Mutational analysis of a nanobody designed against inositol monophosphatase

The target was inositol monophosphatase from Gammaproteobacteria: MNLTDLLDEVVKIAKEAAQIIEKSKLNAEFSMKSDNTFVSKVDINVEEFISLALKSLDYNIPVFGEELGVSGMETQDTYWLIDPIDGTAWYRLGVPIYGSLISLIDKGEPILGCVALPGINEVCYAAKGHGCFIETPYQAATRVTIKDPVSSVKEAVITASGIHGTNLWLENGKYPWRIDNVFHEARLFKLSGDCIQHVQVACGRVDAAIDTIMKPWDSAALIVCLQEAGAVVMDLHGNQDQLLKRDSLLSAASLPLAQELLEKLSYQ

The starting nanobody, numbered sequentially and not by an antibody scheme, was: QLQLVESGGGLVQAGGSMRLSCAASRNDGLEYTGWHRQAPGKQRELVAKIILDFISYADSVKGRFTISRDNTKNTVYLQMNSLKVEDTAVYYCAALGTSQTDPYWGQGTQVTVSS

Here is the predicted structure of the unmutated complex.
Amino acid sequence: MNLTDLLDEVVKIAKEAAQIIEKSKLNAEFSMKSDNTFVSKVDINVEEFISLALKSLDYNIPVFGEELGVSGMETQDTYWLIDPIDGTAWYRLGVPIYGSLISLIDKGEPILGCVALPGINEVCYAAKGHGCFIETPYQAATRVTIKDPVSSVKEAVITASGIHGTNLWLENGKYPWRIDNVFHEARLFKLSGDCIQHVQVACGRVDAAIDTIMKPWDSAALIVCLQEAGAVVMDLHGNQDQLLKRDSLLSAASLPLAQELLEKLSYQ
Amino acid sequence: QLQLVESGGGLVQAGGSMRLSCAASRNDGLEYTGWHRQAPGKQRELVAKIILDFISYADSVKGRFTISRDNTKNTVYLQMNSLKVEDTAVYYCAALGTSQTDPYWGQGTQVTVSS
Repeated sequence: MNLTDLLDEVVKIAKEAAQIIEKSKLNAEFSMKSDNTFVSKVDINVEEFISLALKSLDYNIPVFGEELGVSGMETQDTYWLIDPIDGTAWYRLGVPIYGSLISLIDKGEPILGCVALPGINEVCYAAKGHGCFIETPYQAATRVTIKDPVSSVKEAVITASGIHGTNLWLENGKYPWRIDNVFHEARLFKLSGDCIQHVQVACGRVDAAIDTIMKPWDSAALIVCLQEAGAVVMDLHGNQDQLLKRDSLLSAASLPLAQELLEKLSYQ
Repeated sequence: QLQLVESGGGLVQAGGSMRLSCAASRNDGLEYTGWHRQAPGKQRELVAKIILDFISYADSVKGRFTISRDNTKNTVYLQMNSLKVEDTAVYYCAALGTSQTDPYWGQGTQVTVSS
């Protein structure tokens, strides 16, 4: 099965997973009082569904993820990496900006990625060398590419997933990122979601997105989608290589914008 | 080891109905169960699947075929209605557990739809 045919199958799986996520939410709102317990069951069930579905395509490719764990992942050349629900806090709050993430990793690099946004019925997906596409309820699959990129913070629409890891949320004196420099100077700044903010960069709706805390299952699908859309992708230290080993993620419409953001986020 | 035994195949006229059964020797390792088929000169294709409690069908059989499971008998069924000549194939039952890397397959049962 070639990479684009495989991507088509993964998109079908992601859409099925999205339906499961939405059905589970509606039923739980009427019967469950302990949202943490219920969401944990949904995470496990969706991860099992995706894992079994992916294995049914090719049982020789192992599956790793947030709930399944990543033990032995580094010994594999080719593997699936999944996050059944990214942004579980938003899922619990009923805010429809959570996602479901599937990626194929080959030799440490994401080569295929699918980001489902179940609450808004959108899917963003890419395969290395084949471009990035978005599909919405009102629009068939459309290739997305960053055009006329913004090059300065002052002119940019910028988002961040939250305040954790920034100077607005000091914890144990660790290296805090100066998020206040960014939101004072950006044309528009929003605290907006987890995976959805990077999808919005790939689509050209947002000029940069900042994540101070990332795990490989959070970033893998986003990285390939962003790269295929022509975005600049790095960690907050400016590393553009081995992104699955990094603990932060910055996506930006242009390199000059990314570099200015790194400067403004740093103490020095 | 988990064993899967298909039954219920045979010859049927187009427009007719047939029910396939897949009996599992144990109740573990059945989190995925599904029916696949292989027509002469074609690759094996998925027909219907149950993953945990979620059911899906190939587009070519939607509305005509129904997959179901009886957990008390460890048996998966495929009810096939409005059969077409194109449904002629060897039908295989498959199962996969969450802790296993390899699926289990039955030996297959022939379904022949005559015009």

All structures and binding outcomes described here were computed, not measured.

The first variant changed binder Gly97 to Phe in CDR3, which decreased predicted affinity for the target. The glycine had only grazed target Leu52, and the variant could not be placed reliably on the target. The loop may have needed glycine's small size or backbone freedom. The starting design remained the current lead.

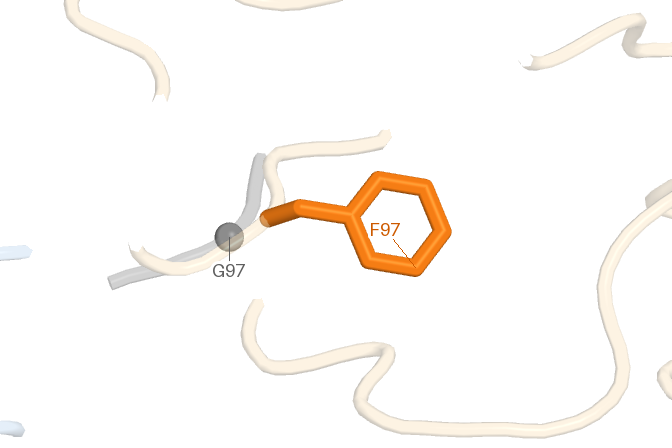
Gly97 to Phe is overlaid on the earlier pose, with the old side chain gray and the new one orange; target residues, blue in the close-ups, are too distant to appear here. Only one of the repeated predictions is pictured each time, with dashes for its possible hydrogen bonds; the text goes by what most predictions agree on, which may be fewer bonds.

For binder Phe54 to Leu in CDR2, the model expected binding to fall. The phenyl ring had rested against target Ile20 and Phe49, and no convincing complex emerged without it. Leucine is also hydrophobic, but it probably covered this patch less well than a broad aromatic ring.

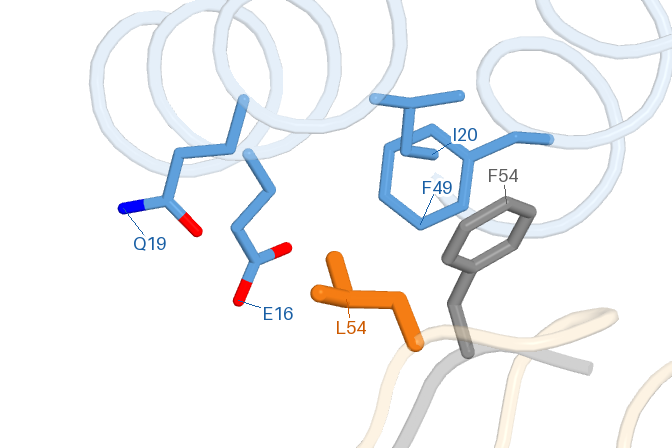
Phe54 to Leu is shown with target Glu16, Gln19, Ile20 and Phe49.

The binding prediction for binder Thr101 to Leu in CDR3 was a loss. Threonine had made only glancing contact with target Tyr59, and the variant's placement was uncertain. So marginal a contact did not explain the result.

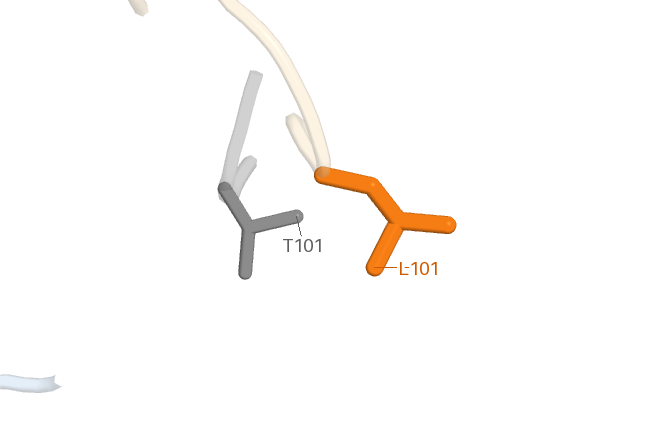
Thr101 to Leu is overlaid on the earlier pose, with no target residue near enough to draw.

Within the binder's CDR2, changing Leu52 to Arg increased predicted affinity. Leucine had scarcely reached target Asn45, Glu48 and Phe49. Arginine hydrogen-bonded to target Asn45 and lay against target Glu48 in a salt bridge, suggesting that a long, positive side chain suited this polar stretch of helix. Elsewhere, binder Phe54 gained contact with target Glu16 and binder Asp59 formed a salt bridge with target Lys12, while binder Asp102 left target Tyr59. This variant became the current lead.

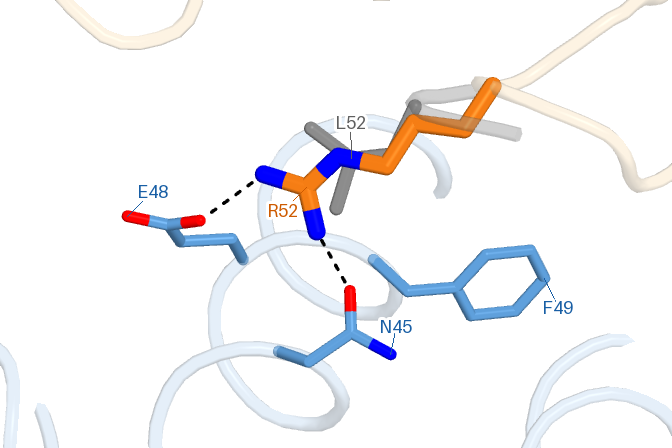
Leu52 to Arg is shown with target Asn45, Glu48 and Phe49.

With binder Ile51 to Leu and Phe54 to Arg together, both in CDR2, binding was expected to fall sharply. Ile51 had sat against target Phe49, Leu52 and Ala53, and Phe54 against target Glu16, Ile20 and Phe49. The variant gave no dependable structure of the complex. Reshaping one side chain or bringing a charge to this largely nonpolar surface could each have been responsible.

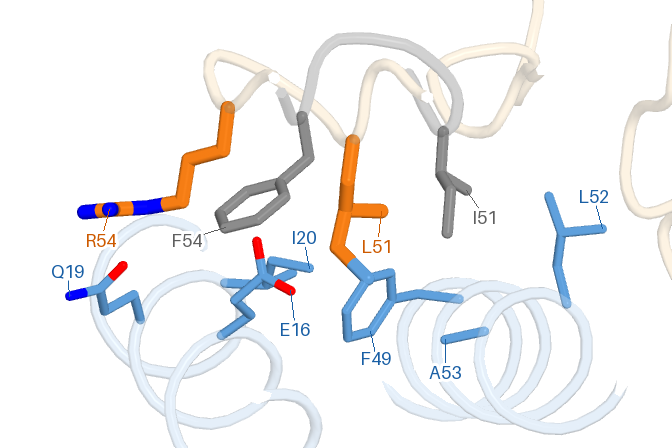
Ile51 to Leu and Phe54 to Arg are shown with target Glu16, Gln19, Ile20, Phe49, Leu52 and Ala53.

The prediction for binder Ile51 to Pro with Arg52 to Thr was a large loss. No clear binding mode remained. Proline may have distorted the backbone where isoleucine had met target Phe49, Leu52 and Ala53, and short, neutral threonine could not reproduce arginine's salt bridge to target Glu48. The two effects could not be separated.

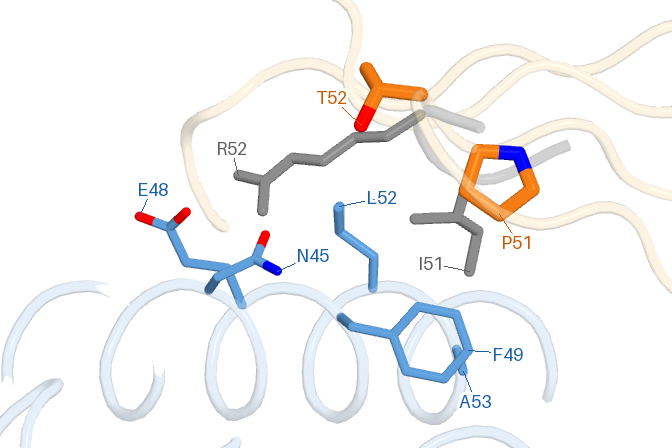
Ile51 to Pro and Arg52 to Thr are overlaid on the earlier pose beside target Asn45, Glu48, Phe49, Leu52 and Ala53.

In the binder's CDR3, Leu96 to Val with Thr101 to Lys lowered computed affinity. Leucine had contacted target Leu52 and Lys55, whereas the shorter valine reached only the former. The new lysine traded a faint contact with target Tyr59 for one with the like-charged target Lys55. Binder Lys49 gained a hydrogen bond to target Ser56, but target Glu16 lost both its salt bridge with that lysine and its hydrogen bond with binder Ser56. Binder Thr98 also left target Glu48. The thinner interface plausibly explained the decline, though neither mutation was tested alone.

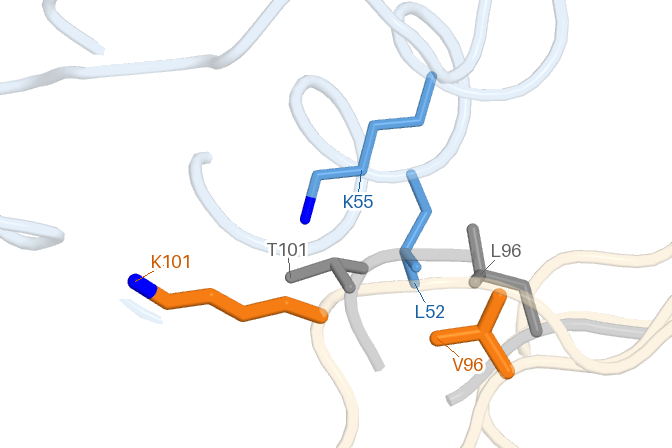
Leu96 to Val and Thr101 to Lys are shown with target Leu52 and Lys55.

For binder Ser56 to Pro in CDR2, the model expected binding to drop steeply. Serine had hydrogen-bonded to target Glu16, and the proline variant had no well-defined position on the target. Besides removing the hydroxyl, proline restricts the backbone, so it may have disturbed the neighboring CDR2 contacts.

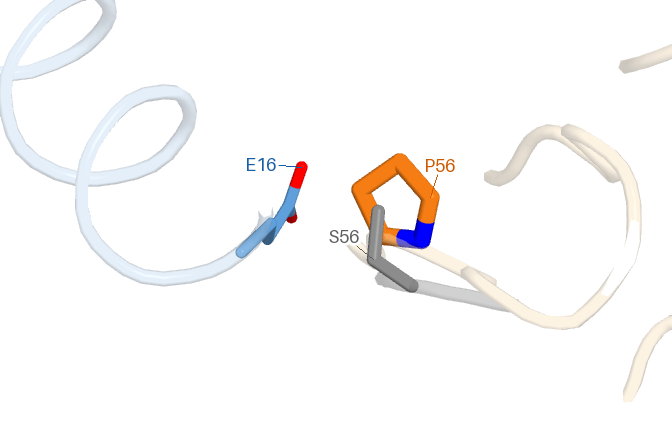
Ser56 to Pro is overlaid on the earlier pose beside target Glu16.

The computed result for binder Ile51 to Met with Pro103 to Tyr was a large loss. The pair altered two separate contacts, that of isoleucine with target Phe49, Leu52 and Ala53 and that of the CDR3 proline with target Tyr59. Either replacement might have fitted poorly, but without a trustworthy complex the cause stayed open.

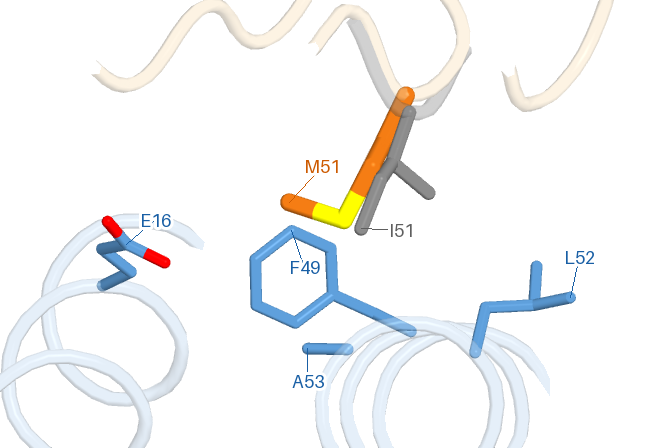
Ile51 to Met is overlaid on the earlier pose beside target Glu16, Phe49, Leu52 and Ala53.

Changing binder Asp102 to Lys in CDR3 raised predicted affinity. Aspartate had made no lasting contact in the current lead, while lysine lay against Tyr59 in a loop of the target. Lysine's long hydrocarbon stem probably made a better partner for the aromatic ring than a short carboxylate did. This variant, carrying Arg52 and Lys102, became the current lead.

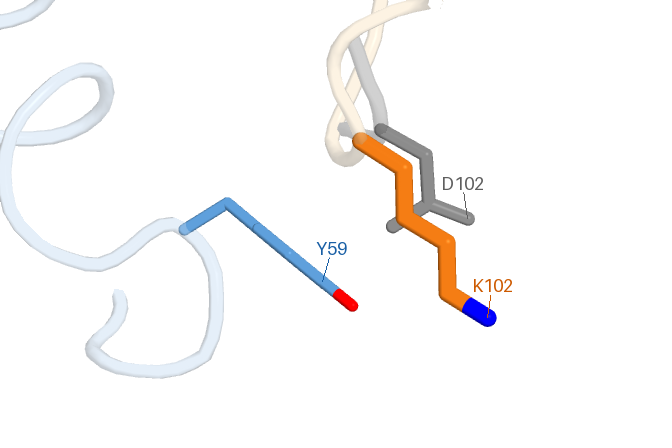
Asp102 to Lys is shown with target Tyr59.

For binder Pro103 to Ala, binding was expected to fall a long way. Proline had leaned on target Tyr59, and the alanine variant could not be positioned with confidence. The ring may have helped to shape CDR3 in this particular sequence, although the contacts alone did not account for the size of the loss.

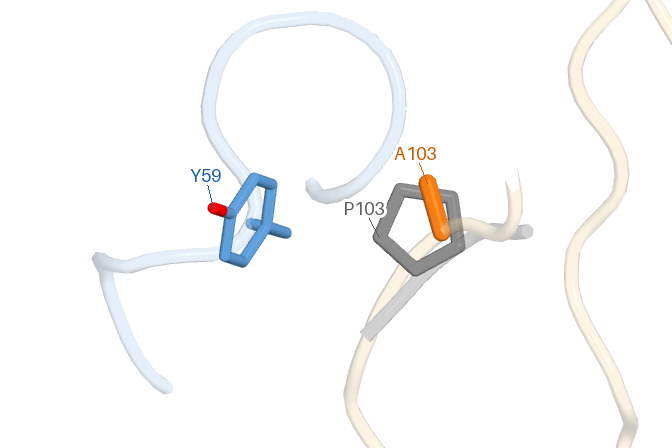
Pro103 to Ala is overlaid on the earlier pose beside target Tyr59.

The prediction for binder Arg52 to Phe combined with Pro103 to Ala was essentially no change. Phenylalanine gave up arginine's hydrogen bond and salt bridge but settled against target Glu48 and Leu52, and alanine kept the contact with target Tyr59. Binder Leu96 shifted from target Leu52 to target Ser56. Because the same alanine had been very costly alone, phenylalanine apparently compensated for it, showing that the effects of mutations need not add. Neither was carried forward.

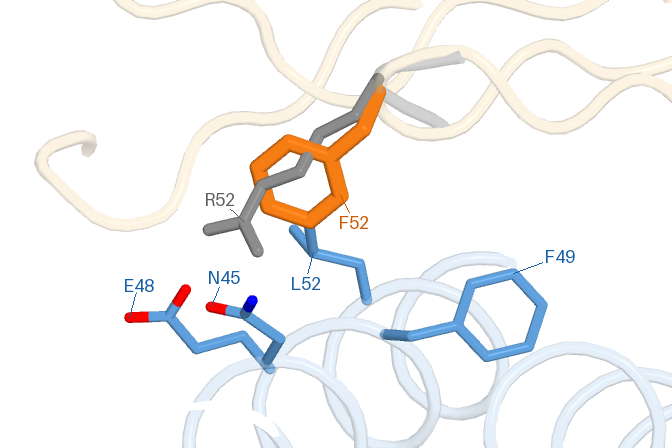
Arg52 to Phe is shown with target Asn45, Glu48, Phe49 and Leu52.

Within the binder, Phe54 to Trp together with Leu96 to Trp increased modelled affinity. Phe54 had contacted target Glu16, Gln19, Ile20 and Phe49; Trp54 covered target Lys12, Ile13, Glu16 and Phe49 and hydrogen-bonded to that glutamate. Leu96 had met target Leu52 and Lys55; Trp96 spread across target Lys55, Ser56 and Tyr59 and hydrogen-bonded to the backbone of target Leu52. An indole offers both a wide face and a hydrogen bond donor, which probably suited these partly polar surfaces, though neither mutation could be credited alone.

The surroundings also adjusted. Binder Lys49 exchanged its salt bridge with target Glu16 for a hydrogen bond to target Ser56, and binder Ser56 lost its bond to the same glutamate. Binder Arg52 fitted less closely against target Glu48 but kept the salt bridge, while binder Glu31 reached target Leu52 and approached the like-charged target Glu48. The variant became the current lead.

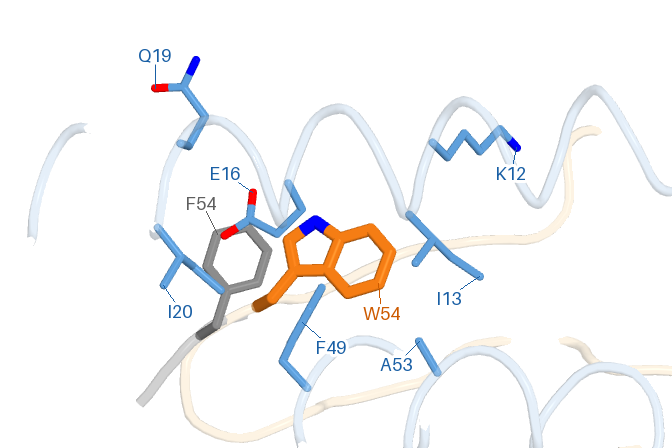
Phe54 to Trp is shown with target Lys12, Ile13, Glu16, Gln19, Ile20, Phe49 and Ala53.

For binder Arg52 to Lys, the model expected binding to weaken. Lysine lay against target Glu48 and preserved both that salt bridge and a hydrogen bond to target Asn45, but lacked arginine's additional bond to the Asn45 backbone. Among other shifts, binder Trp54 moved from target Lys12 to Ile20, and binder Lys49 returned from target Ser56 to Glu16. Charge alone seemed insufficient, perhaps because arginine's branched tip can reach more acceptors at once.

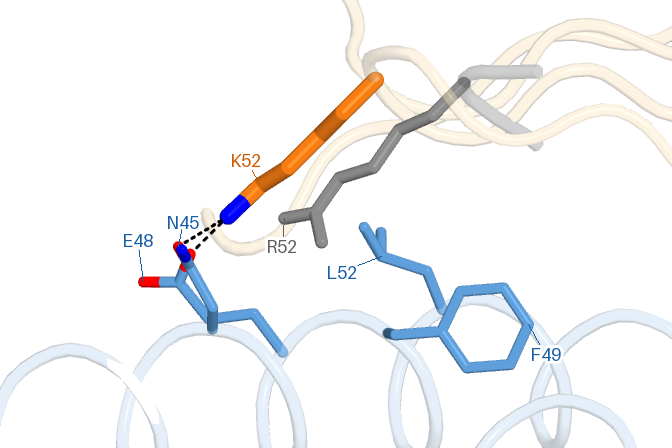
Arg52 to Lys is shown with target Asn45, Glu48, Phe49 and Leu52.

The computed outcome for binder Pro103 to Trp was a large loss. The compact proline had fitted against target Tyr59, and no credible complex was found with tryptophan. The site probably had too little room for so large a ring.

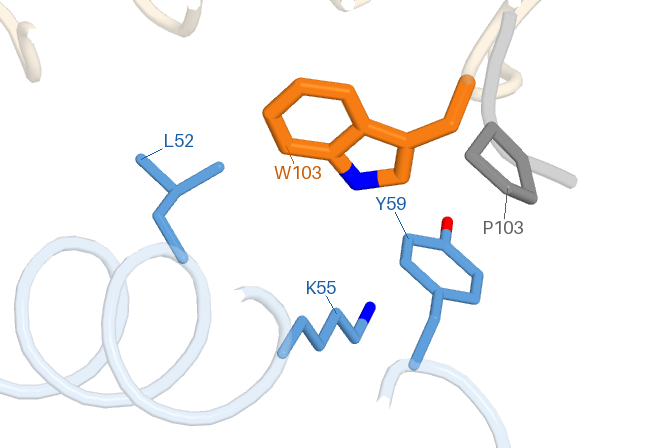
Pro103 to Trp is overlaid on the earlier pose beside target Leu52, Lys55 and Tyr59.

In the binder's CDR2, Arg52 to His with Tyr57 to Arg reduced predicted affinity. The shorter, mostly neutral histidine made no stable contact where arginine had engaged target Asn45 and Glu48. Tyr57 had formed a backbone hydrogen bond to target Lys12, which Arg57 merely brushed. Either loss could have mattered, and together they apparently outweighed any relief from binder Glu31 moving away from target Glu48.

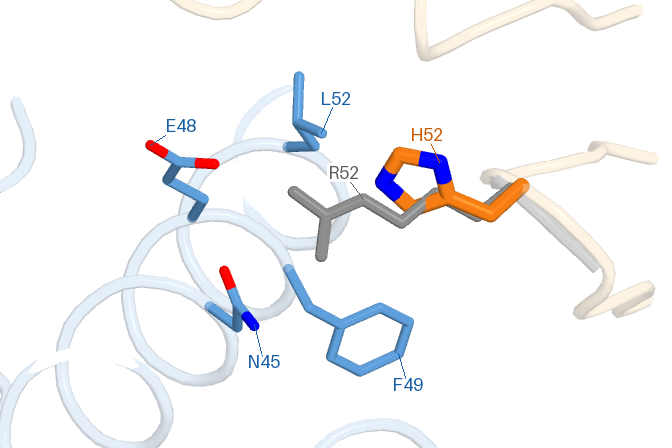
Arg52 to His is shown with target Asn45, Glu48, Phe49 and Leu52.

For binder Thr98 to Val in CDR3, the model expected binding to hold. The two similarly shaped side chains both rested on target Glu48 and Leu52, suggesting that the threonine hydroxyl contributed little. The current lead kept its threonine.

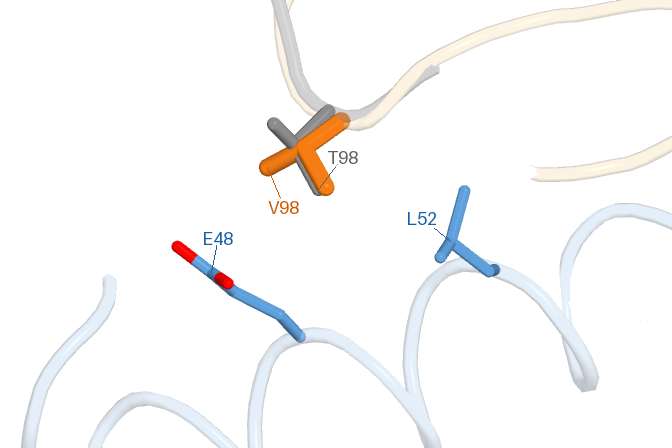
Thr98 to Val is shown with target Glu48 and Leu52.

The best design overall carried Leu52 to Arg, Phe54 to Trp, Leu96 to Trp and Asp102 to Lys. It was predicted to bind far better than the starting nanobody, and its interface was modelled with confidence.

Its sequence was: QLQLVESGGGLVQAGGSMRLSCAASRNDGLEYTGWHRQAPGKQRELVAKIIRDWISYADSVKGRFTISRDNTKNTVYLQMNSLKVEDTAVYYCAAWGTSQTKPYWGQGTQVTVSS

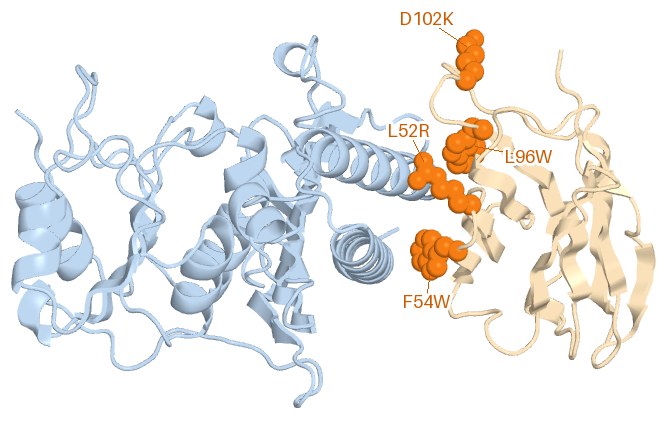
The whole final complex is shown with the target pale blue, the binder pale orange and the side chains that differ from the start as orange spheres.

Against this target, the predictions favored a binder that covered the helical patch of target Phe49, Leu52 and Ala53 and made polar bonds around it. Binder Ile51 occupied that patch, and every variant replacing it fared much worse, although each carried a second mutation. Tryptophans at binder positions 54 and 96, favored as a pair, extended the contact toward target Lys12 and Glu16 on one side and target Ser56 and Tyr59 on the other. At binder position 52, arginine was preferred to leucine or lysine for engaging target Asn45 and Glu48, with phenylalanine a possible alternative tested only alongside Ala103. Lysine was preferred to aspartate at binder position 102, although its contact with target Tyr59 did not persist in the final model, and position 98 accepted threonine or valine.

The predictions also favored a compact residue at binder position 103, most dependably proline. They argued against bulky aromatics there or at binder Gly97, against leucine at binder positions 54 and 101, and against proline in place of binder Ser56.